The target was a DUF732 domain-containing protein from an unclassified Mycobacterium: MFTNRFTKSIAATALAAGTLGLATIVGTGAAQAESVDDSFVTTLAQAGIPQIKPEFEIMAGHAVCQNLDEGTTNPDRVLASFVAKRVFATYEQNRAMIVASMTAYCPQYLPQLHS

The starting nanobody, numbered sequentially along its chain, was: EVQLVESGGGLVQPGGSLRLSCAASGRTFSSLNMAWYRQAPGKGRELVAGIDTDGDTYYADSVKGRFTISRDNAKNTLYLQMNSLRPEDTAVYYCAASGPNPYPVLGVTRKNAAYWGQGTLVTVSS

Structure prediction before any mutation:
């Protein structure tokens, strides 16, 4: 009797692998999202994109993916729009934004980028 | 604050045409990316067409060549001209506008739309 209860209690509080983790152990969406966001912001900085407010770049990265999810555009068209409107100074900066956004938030679209 | 009111819905036969309007009030209309969404019975809302502040347009594949989105910034009005209507176009049509966006080149999405109208019903039936 004790073995089962102890094991399950400890599993539940410490382990609930679903639970320990549970909180800990299974990993949390928030911690993973922050790590992805940090990598995204770092990639943009390395491409020379100014980091005035990182939360705005993160919102824009999600918005790239949300526009692709709507089914009315594709990665090449999104990039062409960024370049045409000179969202960033260079083609490479605009491309880096689109690639980093998809890499971080919607990698299934990466094969559709041919530019 | 922005308020959006759709009009122009109704009953039409297959192959017919309708023109929807969306009157916007409140803050500067010309600074908003705008879109039409629709929701058929039992389905989620889907993007039909969008137009950005520069007048660039985008369309769902199912409506390309049949529907035309446009805006008149002097009248604070968004339009959807719907031609060659089909029974599958039957839905409630919604006007939507984006909220503040540091990258307005990106269009309206369901998740970034800050303002929605009440909808106008379009029925395409014999």
């Amino acid at each position: 009797m004790f073995t089962n209860r102890f094991t399950k209690s400890i599993a539940a509080t410490a382990l609930a692998a679903g639970t320990l983790g549970l909180a800990t152990i299974v990993g949390t969406g928030a911690a993973q999202a922050e790590s992805v966001d940090d990598s995204f912001v770092t990639t943009l900085a390395q491409a020379g994109i100014p980091q005035i407010k990182p939360e705005f770049e993160i919102m824009a990265g999600h918005a790239v993916c949300q526009n692709l999810d709507e089914g009315t555009t594709n990665p090449d068209r999104v990039l062409a729009s960024f370049v045409a409107k000179r969202v960033f100074a260079t083609y490479e900066q605009n491309r880096a934004m689109i690639v980093a956004s998809m890499t971080a938030y919607c990698p299934q679209y990466l094969p559709q980028l041919h530019s | 604050e922005v308020q959006l009111v759709e009009s122009g819905g109704g009953l039409v036969q297959p192959g017919g045409s309708l023109r929807l309007s969306c009157a916007a009030s409140g803050r500067t209309f010309s600074s908003l990316n705008m879109a039409w969404y629709r929701q058929a019975p039992g389905k989620g809302r889907e993007l039909v067409a969008g137009i950005d502040t520069d007048g660039d347009t985008y369309y769902a594949d199912s409506v390309k060549g049949r529907f035309t989105i446009s805006r008149d910034n002097a009248k604070n009005t968004l339009y959807l001209q719907m031609n060659s209507l089909r029974p599958e176009d039957t839905a409630v049509y919604y006007c939507a506008a984006s909220g503040p966006n540091p990258y307005p080149v990106l269009g309206v999405t369901r998740k970034n739309a800050a303002y929605w109208g009440q909808g106008t019903l379009v029925t395409v039936s014999s």

All structures and outcomes here were computed rather than measured, so every effect on binding is a prediction.

The first mutant, L106F+K111R, changed the binder's CDR3 loop. L106 had nestled among the target's helical residues A63, V64, N67 and F82, while K111 lay against target Q66. The predicted effect was to reduce binding relative to the starting design. The mutant could not be placed reliably on the target, so its contacts were unknown. A rigid phenyl ring may have fitted poorly in leucine's niche, though the arginine could also have been responsible.

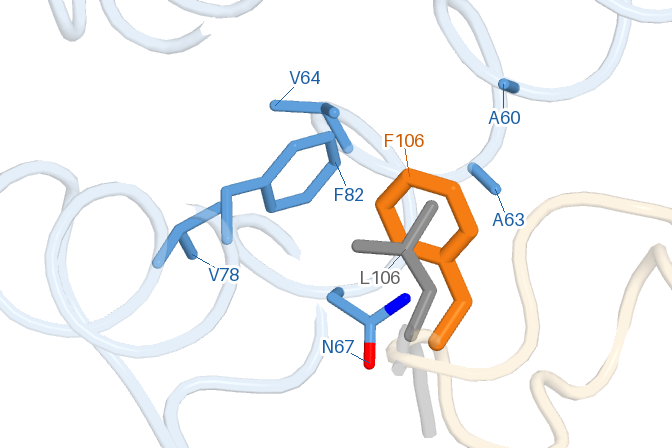
L106F is shown among target A63, V64, N67 and F82, with the old side chain gray, the new one orange and target residues blue. Dashes in these pictures mark polar contacts in a single prediction; the discussion ignores those that don't recur across predictions.

N112D altered a CDR3 asparagine that only grazed target Q66. The starting design was predicted to remain the better binder. No dependable binding arrangement emerged. Aspartate is nearly the same shape as asparagine, so the added negative charge or the lost hydrogen-bond donor probably mattered more than size.

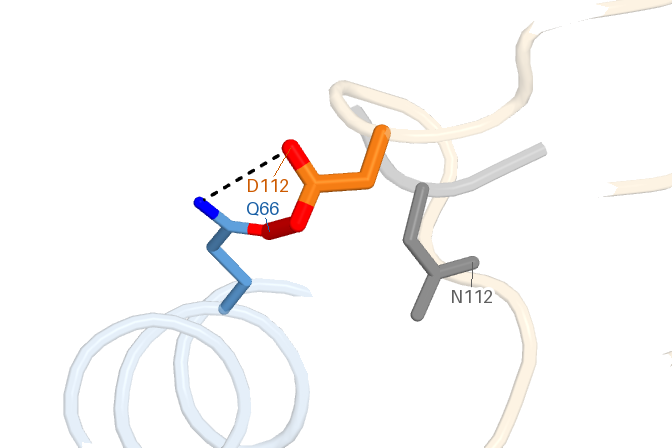
N112D is shown beside target Q66.

G107F+R110Y changed two CDR3 residues that hydrogen-bonded through the backbone, G107 to target N67 and R110 to target E70. The computed verdict was a probable improvement, and both mutations were carried forward.

Both bonds survived, as backbone bonds can when side chains change. F107 now rested on T72 in a target loop, which the binder's L47 no longer touched. Binder Y58 reached target G71, and binder K64 was no longer near the like-charged target R77. Covering threonine's methyl group with a ring and easing that repulsion could both have helped.

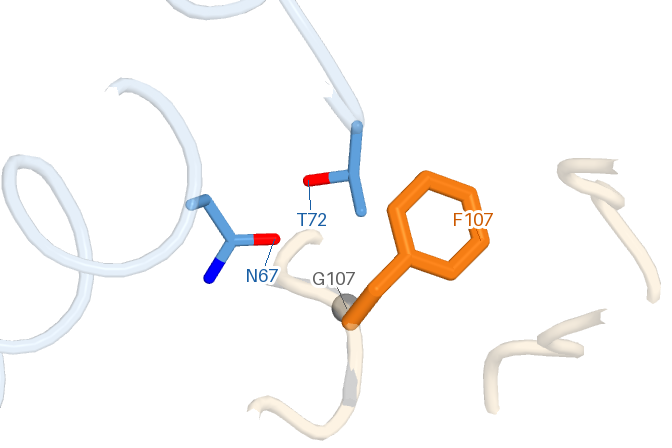
G107F is shown with target N67 and T72.

In V105Y+K111H, the original CDR3 valine had touched target S81, F82, K85 and V87, and the lysine had touched target Q66. With these mutations, the target was expected to be held far more weakly than by the best design so far. The modelled complex was too uncertain to interpret. Tyrosine may have overfilled a space suited to compact valine, but the histidine's share was unknown.

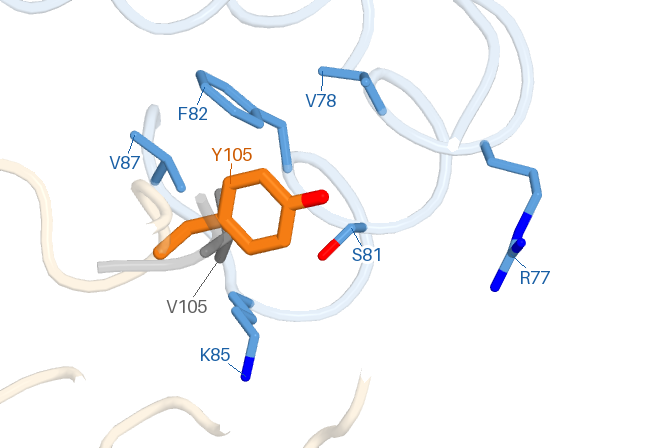
V105Y is shown amid target S81, F82, K85 and V87.

Y110R+N112I restored arginine where the binder had a backbone bond to target E70, and replaced an asparagine that brushed target Q66 and N67. Its predicted effect was to reduce binding greatly relative to the best design so far. No trustworthy placement was found. The modest side-chain involvement at these positions did not explain so large a loss, and neither mutation could be blamed alone.

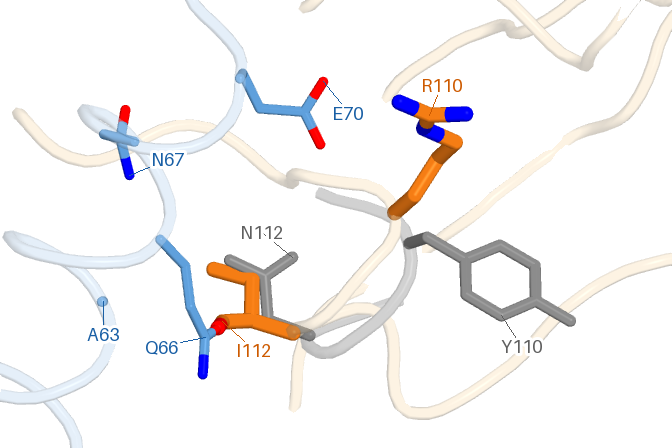
Y110R+N112I is shown near target Q66, N67 and E70.

F107G removed the binder ring lying on target T72, at the position with a backbone bond to target N67. The best design so far was predicted to be the better binder by a wide margin.

Glycine kept the backbone bond but lost T72. Binder L47 returned to T72 and T109 regained a hydrogen bond to target Q66, while Y58 left target G71 and K64 again approached target R77. Because Y110 stayed in place, this mutant isolated the value of F107, which seemed to influence how the whole nanobody sat.

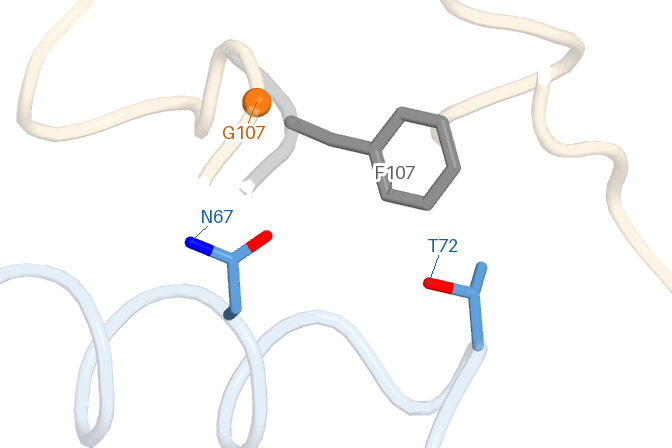
F107G is shown next to target N67 and T72.

Y103R+N112S replaced a CDR3 tyrosine that leaned on target A60, V87 and F88, along with the asparagine skimming target Q66 and N67. Against the best design so far, the prediction was severe impairment. The new contacts could not be established, but putting charged arginine against a nonpolar patch was a plausible cost, with serine's role unresolved.

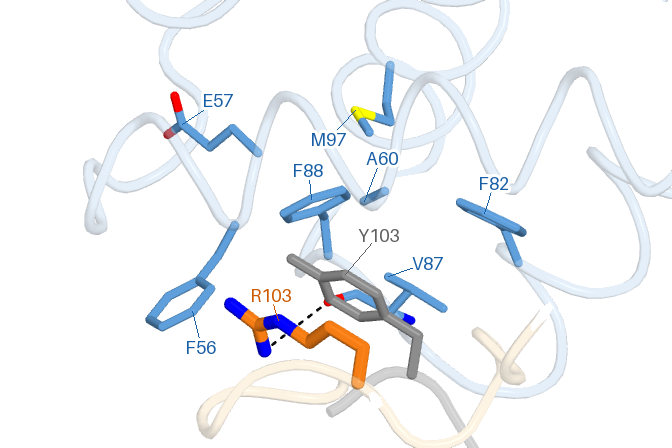
Y103R is shown facing target A60, F82, V87 and F88.

Y103T+N112V put threonine in place of the same tyrosine on target A60, V87 and F88, and valine in place of the same lightly touching asparagine. Had they been adopted, the predicted hold on the target would have been far weaker than that of the best design so far. Again the binding geometry was uncertain. Threonine may have been too short and polar to cover the patch, or the two beta-branched residues may have distorted the loop.

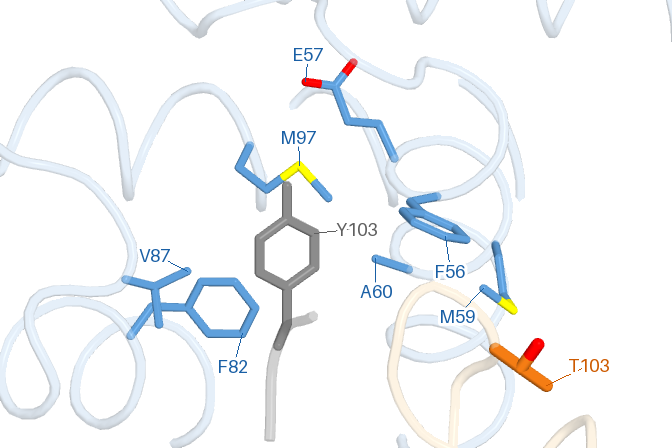
Y103T is overlaid on the earlier design's pose, near target A60, F82 and V87.

D54W+Y103M changed a CDR2 aspartate that formed a salt bridge with target K85, together with the tyrosine on target A60, V87 and F88. The modelled effect was to improve binding over the best design so far, and both mutations were kept.

W54 gave up the salt bridge but still lay against K85, perhaps using its broad ring to cover lysine's hydrocarbon stem. M103 kept A60 and V87 and touched target F82 instead of F88, suggesting that a flexible, nonpolar chain suited this patch. Neither mutation was tested alone.

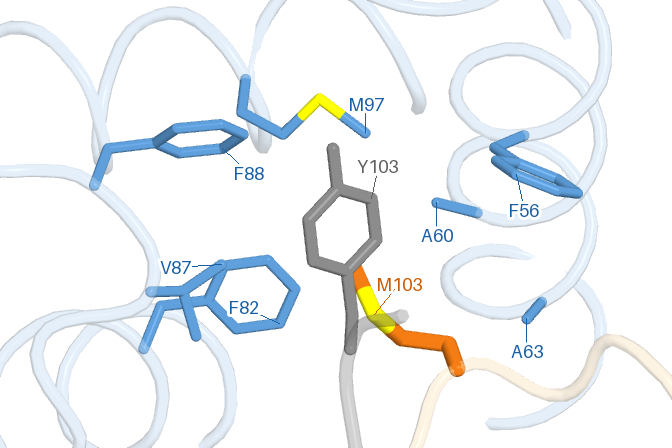
Y103M is shown with target A60, F82, V87 and F88.

L106W+T109N altered the binder leucine seated among target A63, V64, N67 and F82, and a CDR3 threonine touching target Q66, N67 and E70. The best design so far was expected to remain much the better binder. No reliable complex was obtained. As with L106F, an aromatic ring may have crowded the helical surface, although a second mutation clouded the inference both times.

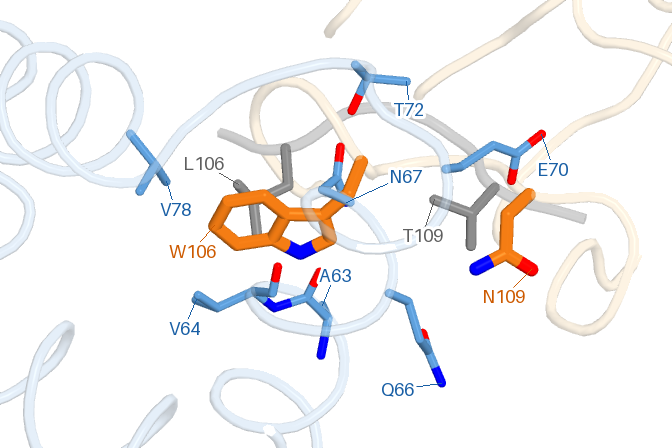
L106W+T109N is overlaid on the earlier design's pose, beside target A63, V64, Q66, N67 and E70.

V105Y+F107S replaced the binder valine then touching target F82, K85 and V87, and the phenylalanine at target N67 and T72. The computed verdict was a large impairment relative to the best design so far. The mutant's position on the target was unresolved. Crowding at 105 and lost nonpolar surface at 107 were both consistent with earlier mutants.

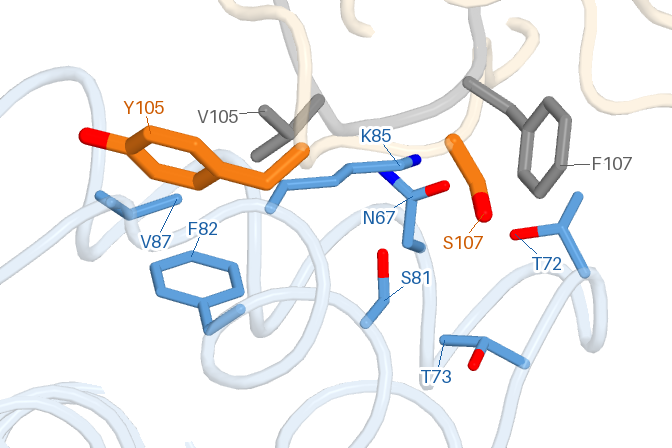
V105Y+F107S is overlaid on the earlier design's pose, with target N67, T72, F82, K85 and V87.

F107T changed only the binder phenylalanine, with its backbone bond to target N67 and its ring on T72. With threonine there, the target was predicted to be held much more weakly than by the best design so far.

T107 preserved both local contacts, yet the binder's framework residues Y37 and L47 no longer pressed against target E70, and binder T57 lost a backbone hydrogen bond with target R77. Merely touching T72 was apparently insufficient, and the ring's bulk may have supported the surrounding interface.

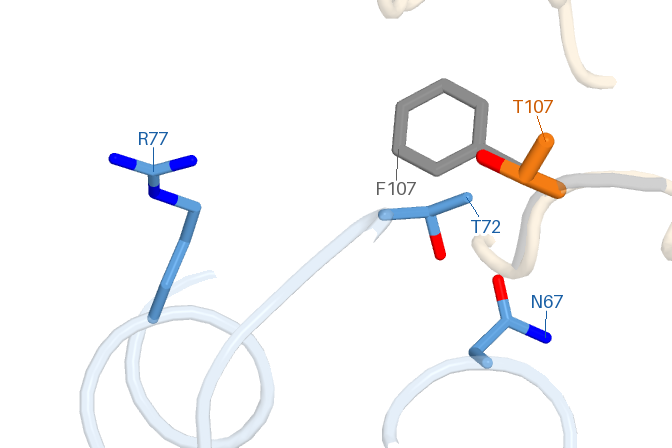
F107T is shown with target N67, T72 and R77.

W54D+F107L exchanged the binder tryptophan lying on target K85 for the original aspartate, and the phenylalanine at target N67 and T72 for leucine. The predicted effect was a sharp reduction in binding from the best design so far. No credible placement was available to explain it. Leucine may have been a poor substitute for a flat ring, or losing the tryptophan may have been costly.

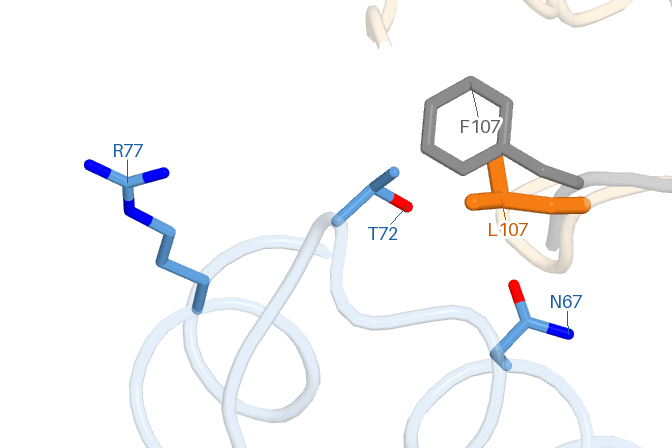
F107L is shown near target N67, T72 and R77.

D52T replaced another CDR2 aspartate that formed a salt bridge with target K85. The best design so far was outperformed in predicted binding, and the mutation was carried forward.

T52 made no consistent target contact, and binder T57 lost its backbone bond with target R77. However, binder W54 gained target V87 and V105 regained target S81. Salt bridges must repay the cost of taking charges out of water, and with binder D56 still paired to K85, this one may have been worth less than a closer fit nearby.

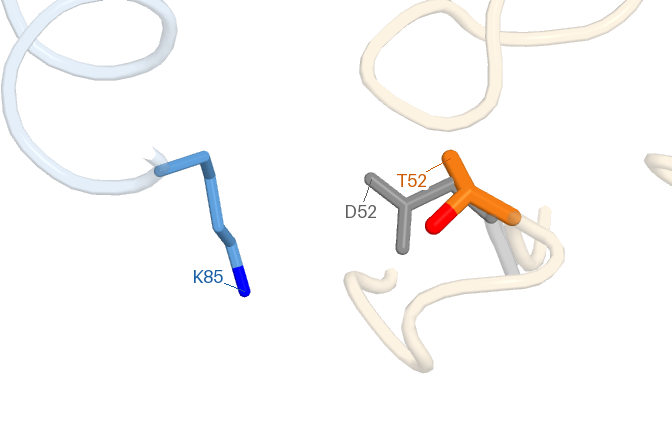
D52T is shown beside target K85.

Y58W+N101F changed a CDR2 tyrosine resting on target G71 and T72, and a CDR3 asparagine against target F56. The prediction was a probable impairment compared with the best design so far.

Both new residues kept those contacts, and W58 added a hydrogen bond to the backbone of G71, but binder N112 lost its hydrogen bond to target Q66. The larger rings may have shifted CDR3, though this exchange of bonds did not clearly explain the result.

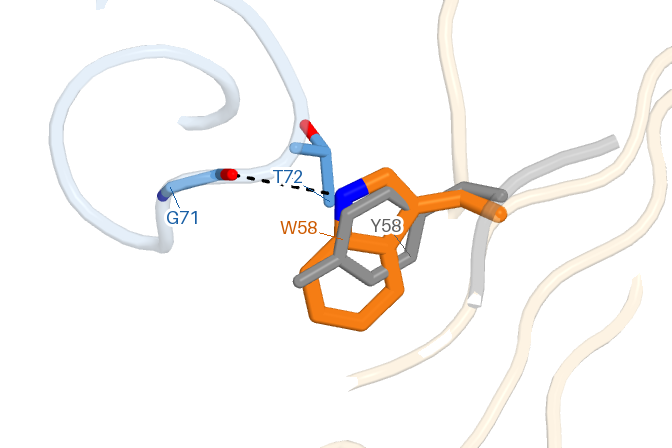
Y58W is shown against target G71 and T72.

The best design overall, predicted to bind far better than the start, carried D52T+D54W+Y103M+G107F+R110Y: EVQLVESGGGLVQPGGSLRLSCAASGRTFSSLNMAWYRQAPGKGRELVAGITTWGDTYYADSVKGRFTISRDNAKNTLYLQMNSLRPEDTAVYYCAASGPNPMPVLFVTYKNAAYWGQGTLVTVSS

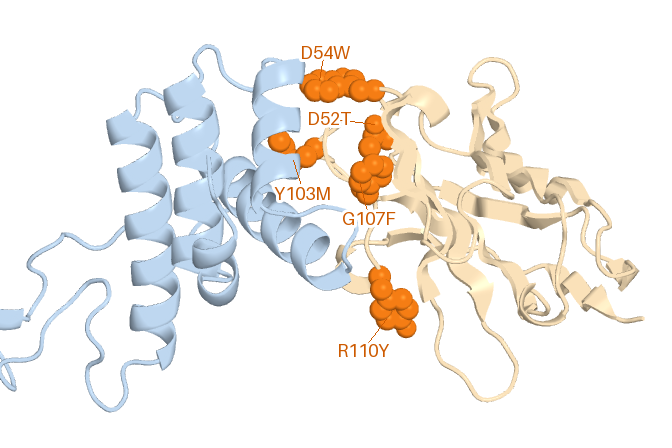
The final complex is shown with the target pale blue, the binder pale orange and side chains that differ from the start as orange spheres.

The predictions favored a binder whose CDR3 covered the target's helices and adjoining loops with well-fitted nonpolar side chains. These were flexible M103 on target A60 and F82, compact V105 on S81, F82 and V87, and aliphatic L106 among A63, V64, N67 and F82. The clearest preference was for phenylalanine at binder position 107, over target T72.

Around this core, the favored design kept backbone bonds from positions 107 and 110 to target N67 and E70, a hydrogen bond from framework Y37 to E70, and polar T109, K111 and N112 around target Q66. At target K85, it combined an acidic D56 with an aromatic W54, and neutral threonine was preferred to aspartate at 52.

The predictions argued against shrinking F107 or putting aspartate at 112. Aromatic rings at 105 or 106, arginine or threonine at 103, and larger residues at 58 and 101 also looked best avoided, although those were only tested in pairs of mutations.